The target is a GNAT family protein from Moniliophthora roreri.

Target sequence: MYTPDPSYQLFSILSPASDAHIQRYKSLRLLVLRINPGSFVSQYNRERLLTDEQWRERLDIPHKVTIAAAKVDANGEWAGMLSLLSPESSNLSEYTSAEMLGSRSFVVVSVCIHPGHWGRGVGRLLIEGAISWVREWDGGGGGGGNGGGDGQRKLVLKVLKASVGALVFYTKLGFRAVEAINDENCVLMYLNV

Starting minibinder sequence: MITKKEKKLIKRLRIFKEQNKQQIEQFIEMIENGSDEEDLRIFIEFFIEFVEWFFKILKKILK

The predicted pose of the binder on its target:
Amino acid sequence: MYTPDPSYQLFSILSPASDAHIQRYKSLRLLVLRINPGSFVSQYNRERLLTDEQWRERLDIPHKVTIAAAKVDANGEWAGMLSLLSPESSNLSEYTSAEMLGSRSFVVVSVCIHPGHWGRGVGRLLIEGAISWVREWDGGGGGGGNGGGDGQRKLVLKVLKASVGALVFYTKLGFRAVEAINDENCVLMYLNV
Amino acid sequence: MITKKEKKLIKRLRIFKEQNKQQIEQFIEMIENGSDEEDLRIFIEFFIEFVEWFFKILKKILK
């Protein structure tokens, strides 16, 4: 696992997303889908046809934050990105198990690393950024003291069984597999934060 | 003439072949880049689980 290159910085993509940020998100997502044809052909063919407004809708979902990694700023090339769904998201059940829904769970979705930036610790930087975001989460980011801090916060994600390298990566970061999941193609993994 | 079940089996096998190629290439790259033995061992364990899962899928298709 690579130590993050200190030239990369993290940026939270604010809602409403700028047209530039929508194009960066779209381009990186489509690039990553295209270079993995055996696993994502159907997704690539569907998503390449989405309108810019449909891409905006993906970024502007309530209770979702997108974190981008870049060398200069978020208007330039993104080396990678991920999105987080907070516990308030109405979409959590689509991405996790009933066991994880019973806790303070944050779901990582859409982890994308630009192939020109592989081997530079971008993935680790992004996950460390997600962990920091989860630790600092205060009941929806309003600055109020309503975080419901009576339980263990968990960072949760799904990994395709075919994505063995990703499974190794998350295991090395301390993620553990959940025994029971509803998706036969994926492993559900979690990290206590 | 091939059946609907056989077409589904062939489709899954073609995907599996490509997935295995990609994973073998990744494993070789891990070795070439000096990954430690623990990382290589973890990769092998997950790859075995992936292969076992694939055979379960094939058995469902033939059932």

All structures and binding effects here are computed predictions, not experimental measurements.

## Round 1: Q19R

The Q19R variant is predicted to bind worse than the template, the best design so far, which for now is the starting sequence. Q19, on the binder's first helix, rests against target A162. With the longer, charged arginine, the binder cannot be placed reliably, so the cause is uncertain.

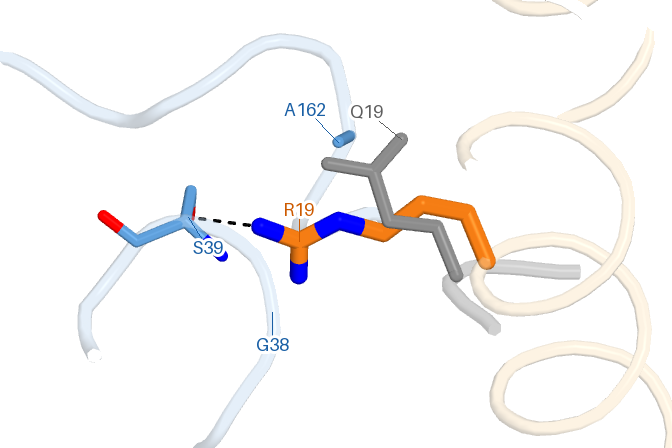
Q19R near target G38, S39 and A162, with the old side chain gray, the new one orange and target residues blue. Each close-up shows one of several predicted models, with close polar atoms joined by dashes; the text goes by what most predictions agree on, which may be fewer bonds.

## Round 2: Q23W/K60T

Predicted affinity for Q23W/K60T is compromised. Binder Q23 hydrogen-bonds to the backbone of target A162 and V164, while K60 has no steady contact. No dependable pose emerges, but replacing a backbone-binding amide with a bulky ring seems the likelier cost.

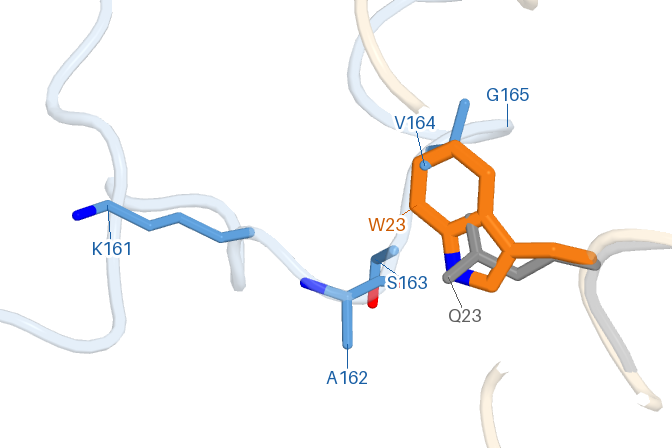
Q23W laid onto the earlier design's pose, beside target A162 and V164.

## Round 3: Q22R

For Q22R, modelled affinity is similar to the template's, and the change is not kept. Glutamine only grazes target P37 and G38, whereas arginine hydrogen-bonds to target N36. Binder Q23 meanwhile loses its bond to the target's V164 backbone, which may cancel the gain.

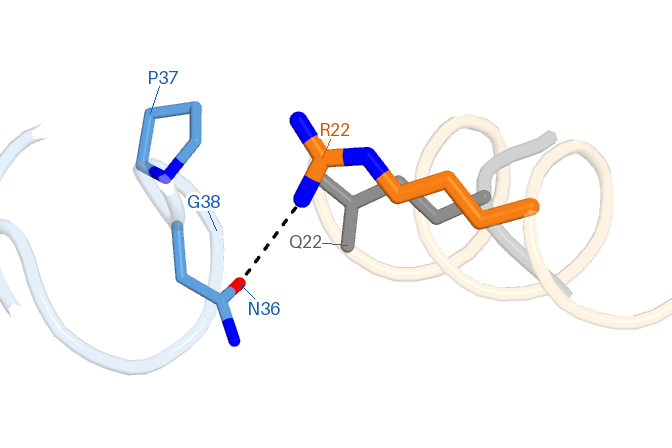
Q22R beside target N36, P37 and G38.

## Round 4: N33V/W53E

With N33V/W53E, predicted association is disfavored relative to the template. Binder N33 only brushes target Y2, but W53 lies against target K161, E184 and N185 and bonds to the E184 backbone. The variant's placement is uncertain. Losing the broad ring and putting an acid near E184 could both hurt, though neither change is isolated.

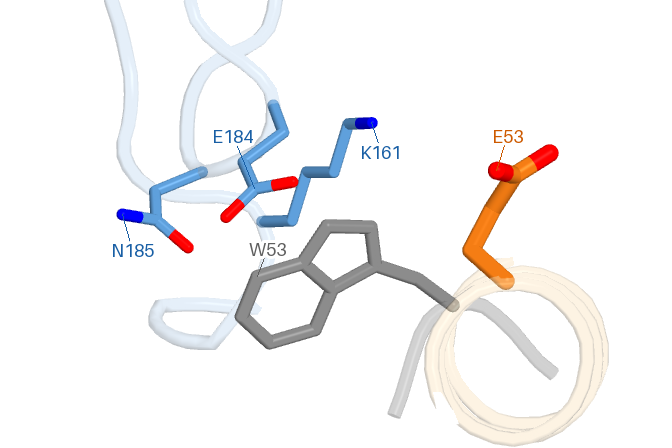
W53E beside target K161, E184 and N185.

## Round 5: N33R/F46L

The N33R/F46L variant is expected to perform worse than the template. F46, on the binder's second helix, makes hydrophobic contact with target L167. Leucine may fill that space less well, but there is no reliable pose, and the new arginine near target Y2 could also contribute.

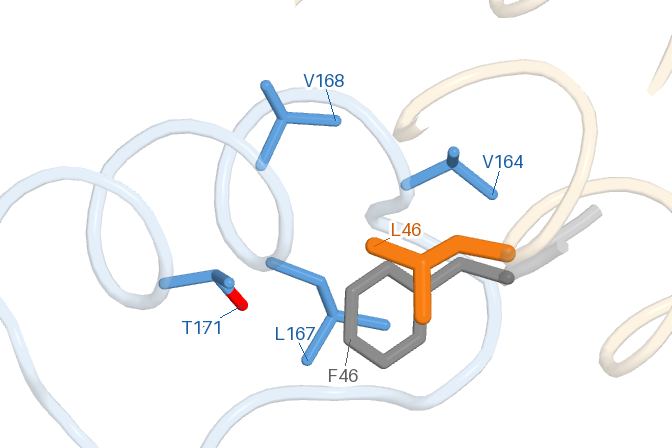
F46L beside target V164, L167, V168 and T171.

## Round 6: E18F/F46P

Computed affinity for E18F/F46P is severely compromised. Binder E18 has no steady target partner. Proline removes the ring that meets target L167 and lacks the backbone NH a helix relies on, a plausible reason why no convincing complex forms.

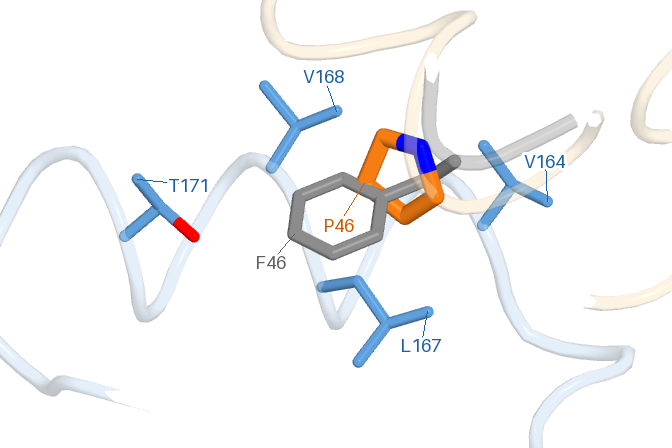
F46P laid onto the earlier design's pose, near target L167 and V168.

## Round 7: Q22N/I57V

For Q22N/I57V, predicted affinity is about the same, so the template stays. The shorter N22 still skims target P37, V57 gives up a faint contact with target E184, and binder Q23 again loses its bond to target V164. Both changed positions appear peripheral.

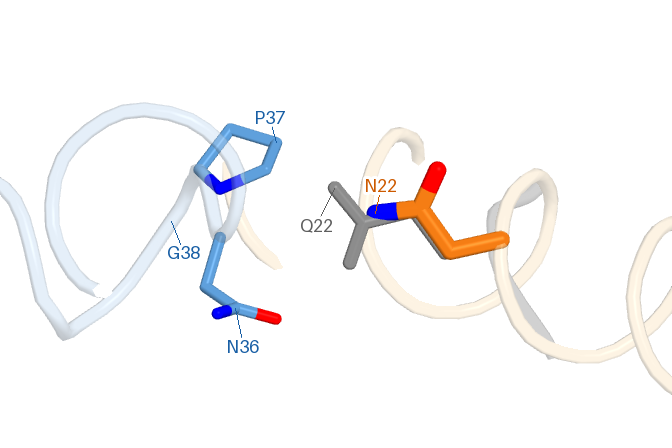
Q22N beside target N36, P37 and G38.

## Round 8: D39E/I57F

With D39E/I57F, modelled association is favored, and this variant becomes the template. Binder D39 forms a salt bridge with target K172. Glutamate, one carbon longer, instead hydrogen-bonds to the target's M1 backbone and lies against V168 and K172, while binder D36 takes up a salt bridge to that lysine. F57 makes no steady contact, so this rearrangement is the more visible explanation, although the pair is not separated.

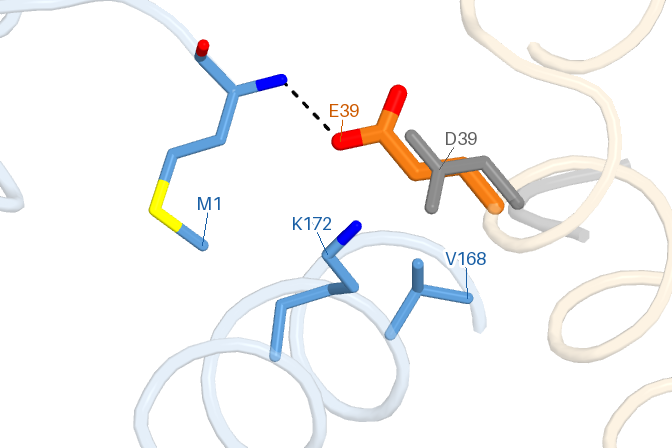
D39E beside target M1, V168 and K172.

## Round 9: E39K

The E39K variant is predicted to bind far worse than the new template. The acid that reaches target M1, V168 and K172 becomes a base, and the binder finds no clear placement. Repulsion from K172 is a reasonable inference.

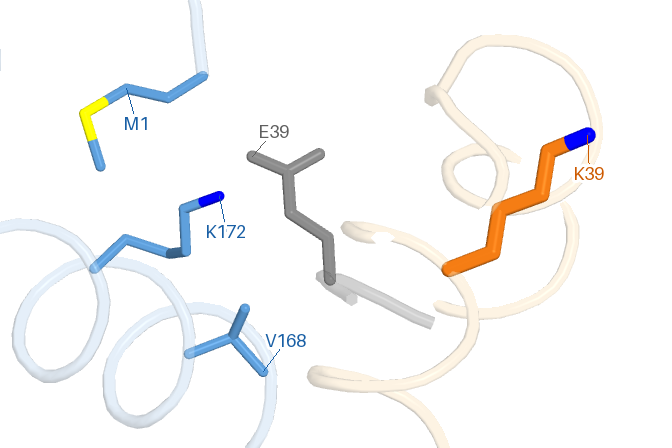
E39K laid onto the earlier design's pose, near target M1, V168 and K172.

## Round 10: I42L/F43L

Expected affinity for I42L/F43L is reduced. Binder I42 touches target V168 and T171, while F43 covers V164, G165 and V168 on the same target helix. Both replacements remain hydrophobic, suggesting that shape matters here, but the uncertain pose cannot show which is responsible.

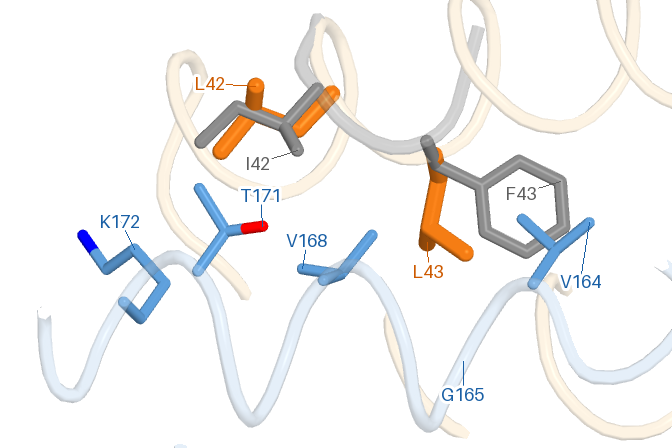
I42L/F43L against target V164, G165, V168 and T171.

## Round 11: D36S/E39K

For D36S/E39K, computed affinity is far lower than the template's. Serine removes the charge that pairs binder D36 with target K172, and lysine again reverses the charge at position 39. No trustworthy pose results. Since E39K alone is very damaging, the cost of D36S remains unknown.

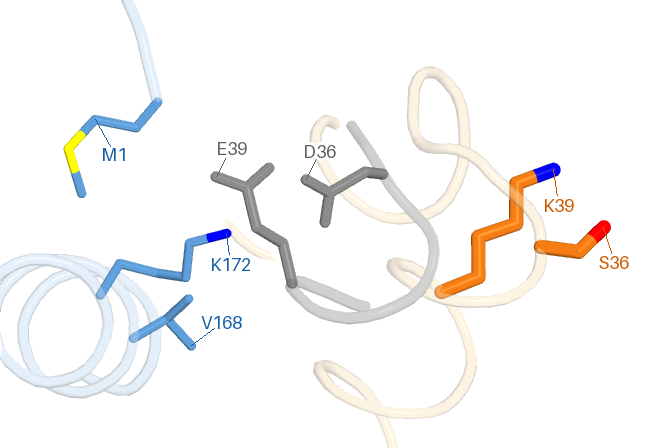
D36S/E39K laid onto the earlier design's pose, near target M1, V168 and K172.

## Round 12: E38D/F43M

With E38D/F43M, predicted association is strongly disfavored. Binder E38 forms a salt bridge with target K172, which the shorter aspartate may struggle to reach. Flexible methionine replaces the flat ring over target V164, G165 and V168. Either loss could explain why the variant lacks a settled pose.

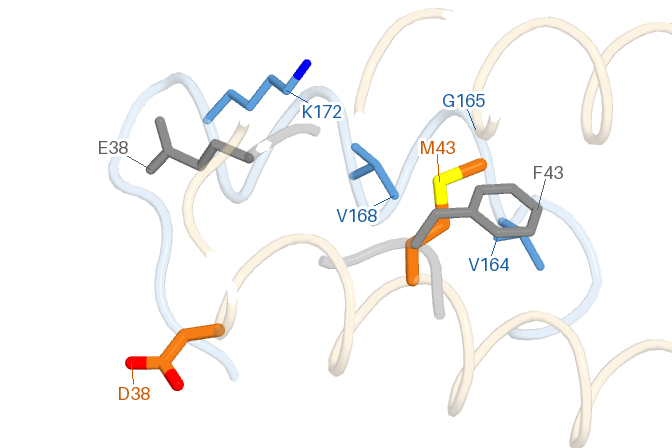
E38D/F43M beside target V164, G165, V168 and K172.

## Round 13: I42L

The I42L variant is predicted to bind better and becomes the template. Leucine branches farther from the backbone than isoleucine; it keeps the contacts with target V168 and T171 and adds K172. Binder E38 now also leans on K172, and binder F46 reaches V168 and T171, suggesting a closer fit between the helices. This points to F43L as the likely liability in round 10.

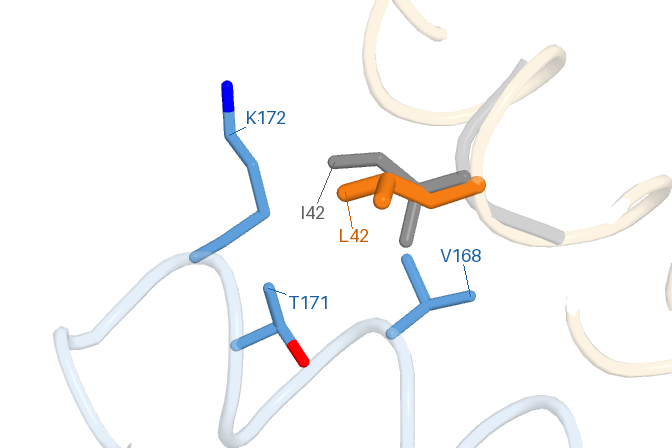
I42L beside target V168, T171 and K172.

## Round 14: Q23H/F47A

Modelled affinity for Q23H/F47A is improved, and both changes enter the template. Histidine preserves glutamine's hydrogen bond to the target's A162 backbone and its contact with V164. Alanine gives up most of F47's contact with that valine. These contacts do not explain the gain, and neither change can be credited alone.

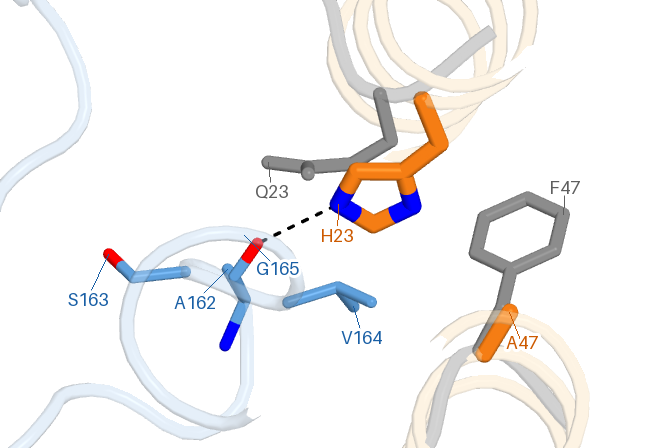
Q23H/F47A beside target A162, S163, V164 and G165.

## Round 15: M30R

For M30R, predicted affinity is far lower than the template's. Binder M30 only grazes target V168, yet the variant cannot be placed with confidence. Perhaps arginine brings charge into a hydrophobic space or disturbs packing between the binder's own helices.

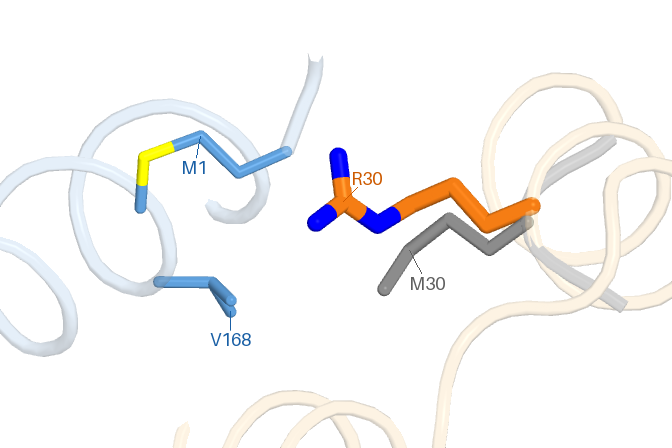
M30R laid onto the earlier design's pose, near target M1 and V168.

## Round 16: F50Y/K60R

With F50Y/K60R, computed association is on par with the template, which is retained. Tyrosine keeps the ring contacts with target K161 and A162, R60 gains a salt bridge to target E184, and binder Q19 settles against A162. The bridge may add little because water competes for exposed charges.

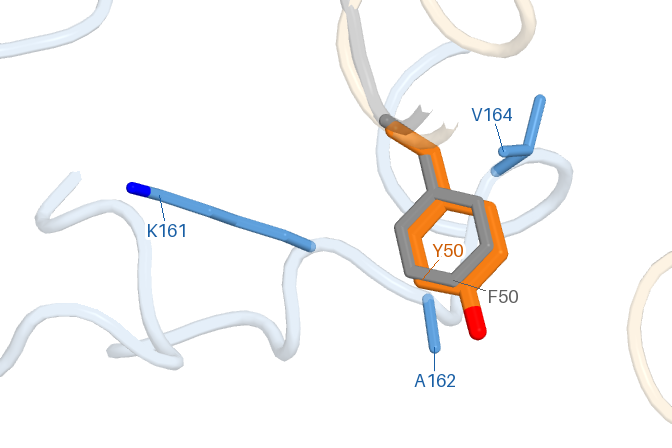
F50Y beside target K161, A162 and V164.

## Round 17: F46Y

The F46Y variant is expected to bind about as well as the template and is not adopted. The ring still meets target L167 and V168, and its hydroxyl bonds to target T171. That bond may only repay the cost of stripping water from the hydroxyl.

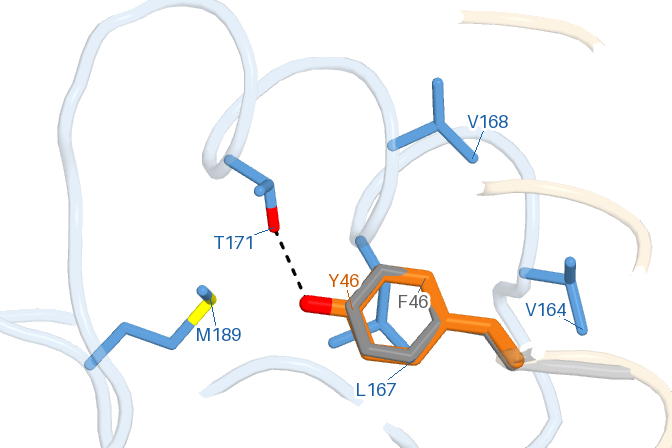
F46Y beside target L167, V168 and T171.

## Round 18: Q19R/W53F

Predicted affinity for Q19R/W53F is severely compromised. R19 rests against target A162 and F53 touches target K161, E184 and N185, while binder F50 loses its contact with K161. These modest shifts hardly explain so large a drop. Q19R is unfavorable alone in round 1, so the share due to W53F is unclear.

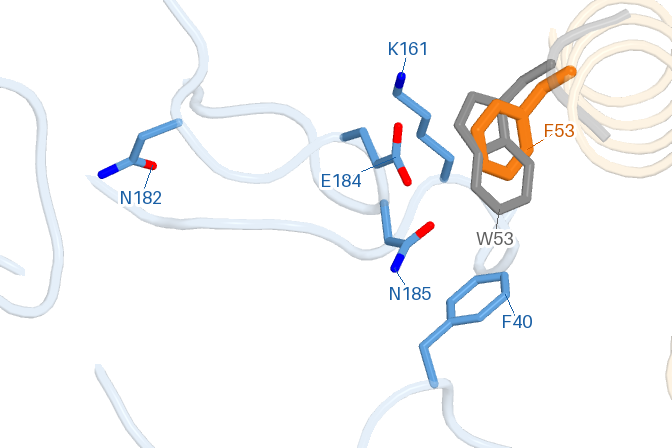
W53F beside target K161, E184 and N185.

## What the predictions favor

The best design is the round 14 template, carrying Q23H/D39E/I42L/F47A/I57F. It is predicted to bind far better than the start, with a confidently modelled interface.

Final sequence: MITKKEKKLIKRLRIFKEQNKQHIEQFIEMIENGSDEEELRLFIEFAIEFVEWFFKFLKKILK

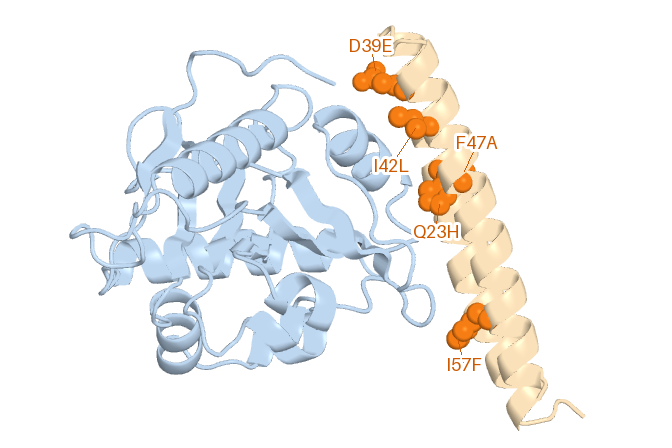
The final complex, with the target pale blue, the binder pale orange and side chains that differ from the start as orange spheres.

The predictions favor a hydrophobic binder face against the target helix running through V164, V168 and T171: leucine at 42, phenylalanine at 43, and phenylalanine or tyrosine at 46. Beside it, binder acids D36, E38 and E39 surround target K172, with E39 also reaching the target's M1 backbone and binder N33 bonding to target Y2.

Against the target's loops, the favored binder has a compact hydrogen-bonding residue at 23 for the A162 backbone, an aromatic ring at 50 for K161 and A162, and tryptophan at 53 for K161 and N185. A large side chain at binder position 47 appears dispensable, and variants with extra polar contacts from 22, 46 or 60 bring no clear predicted gain.

The clearest things to avoid in the binder are lysine at 39 and arginine at 19 or 30. Paired changes also argue, less directly, against tryptophan at 23, proline at 46, and losing the aromatic rings at 43, 46 or 53.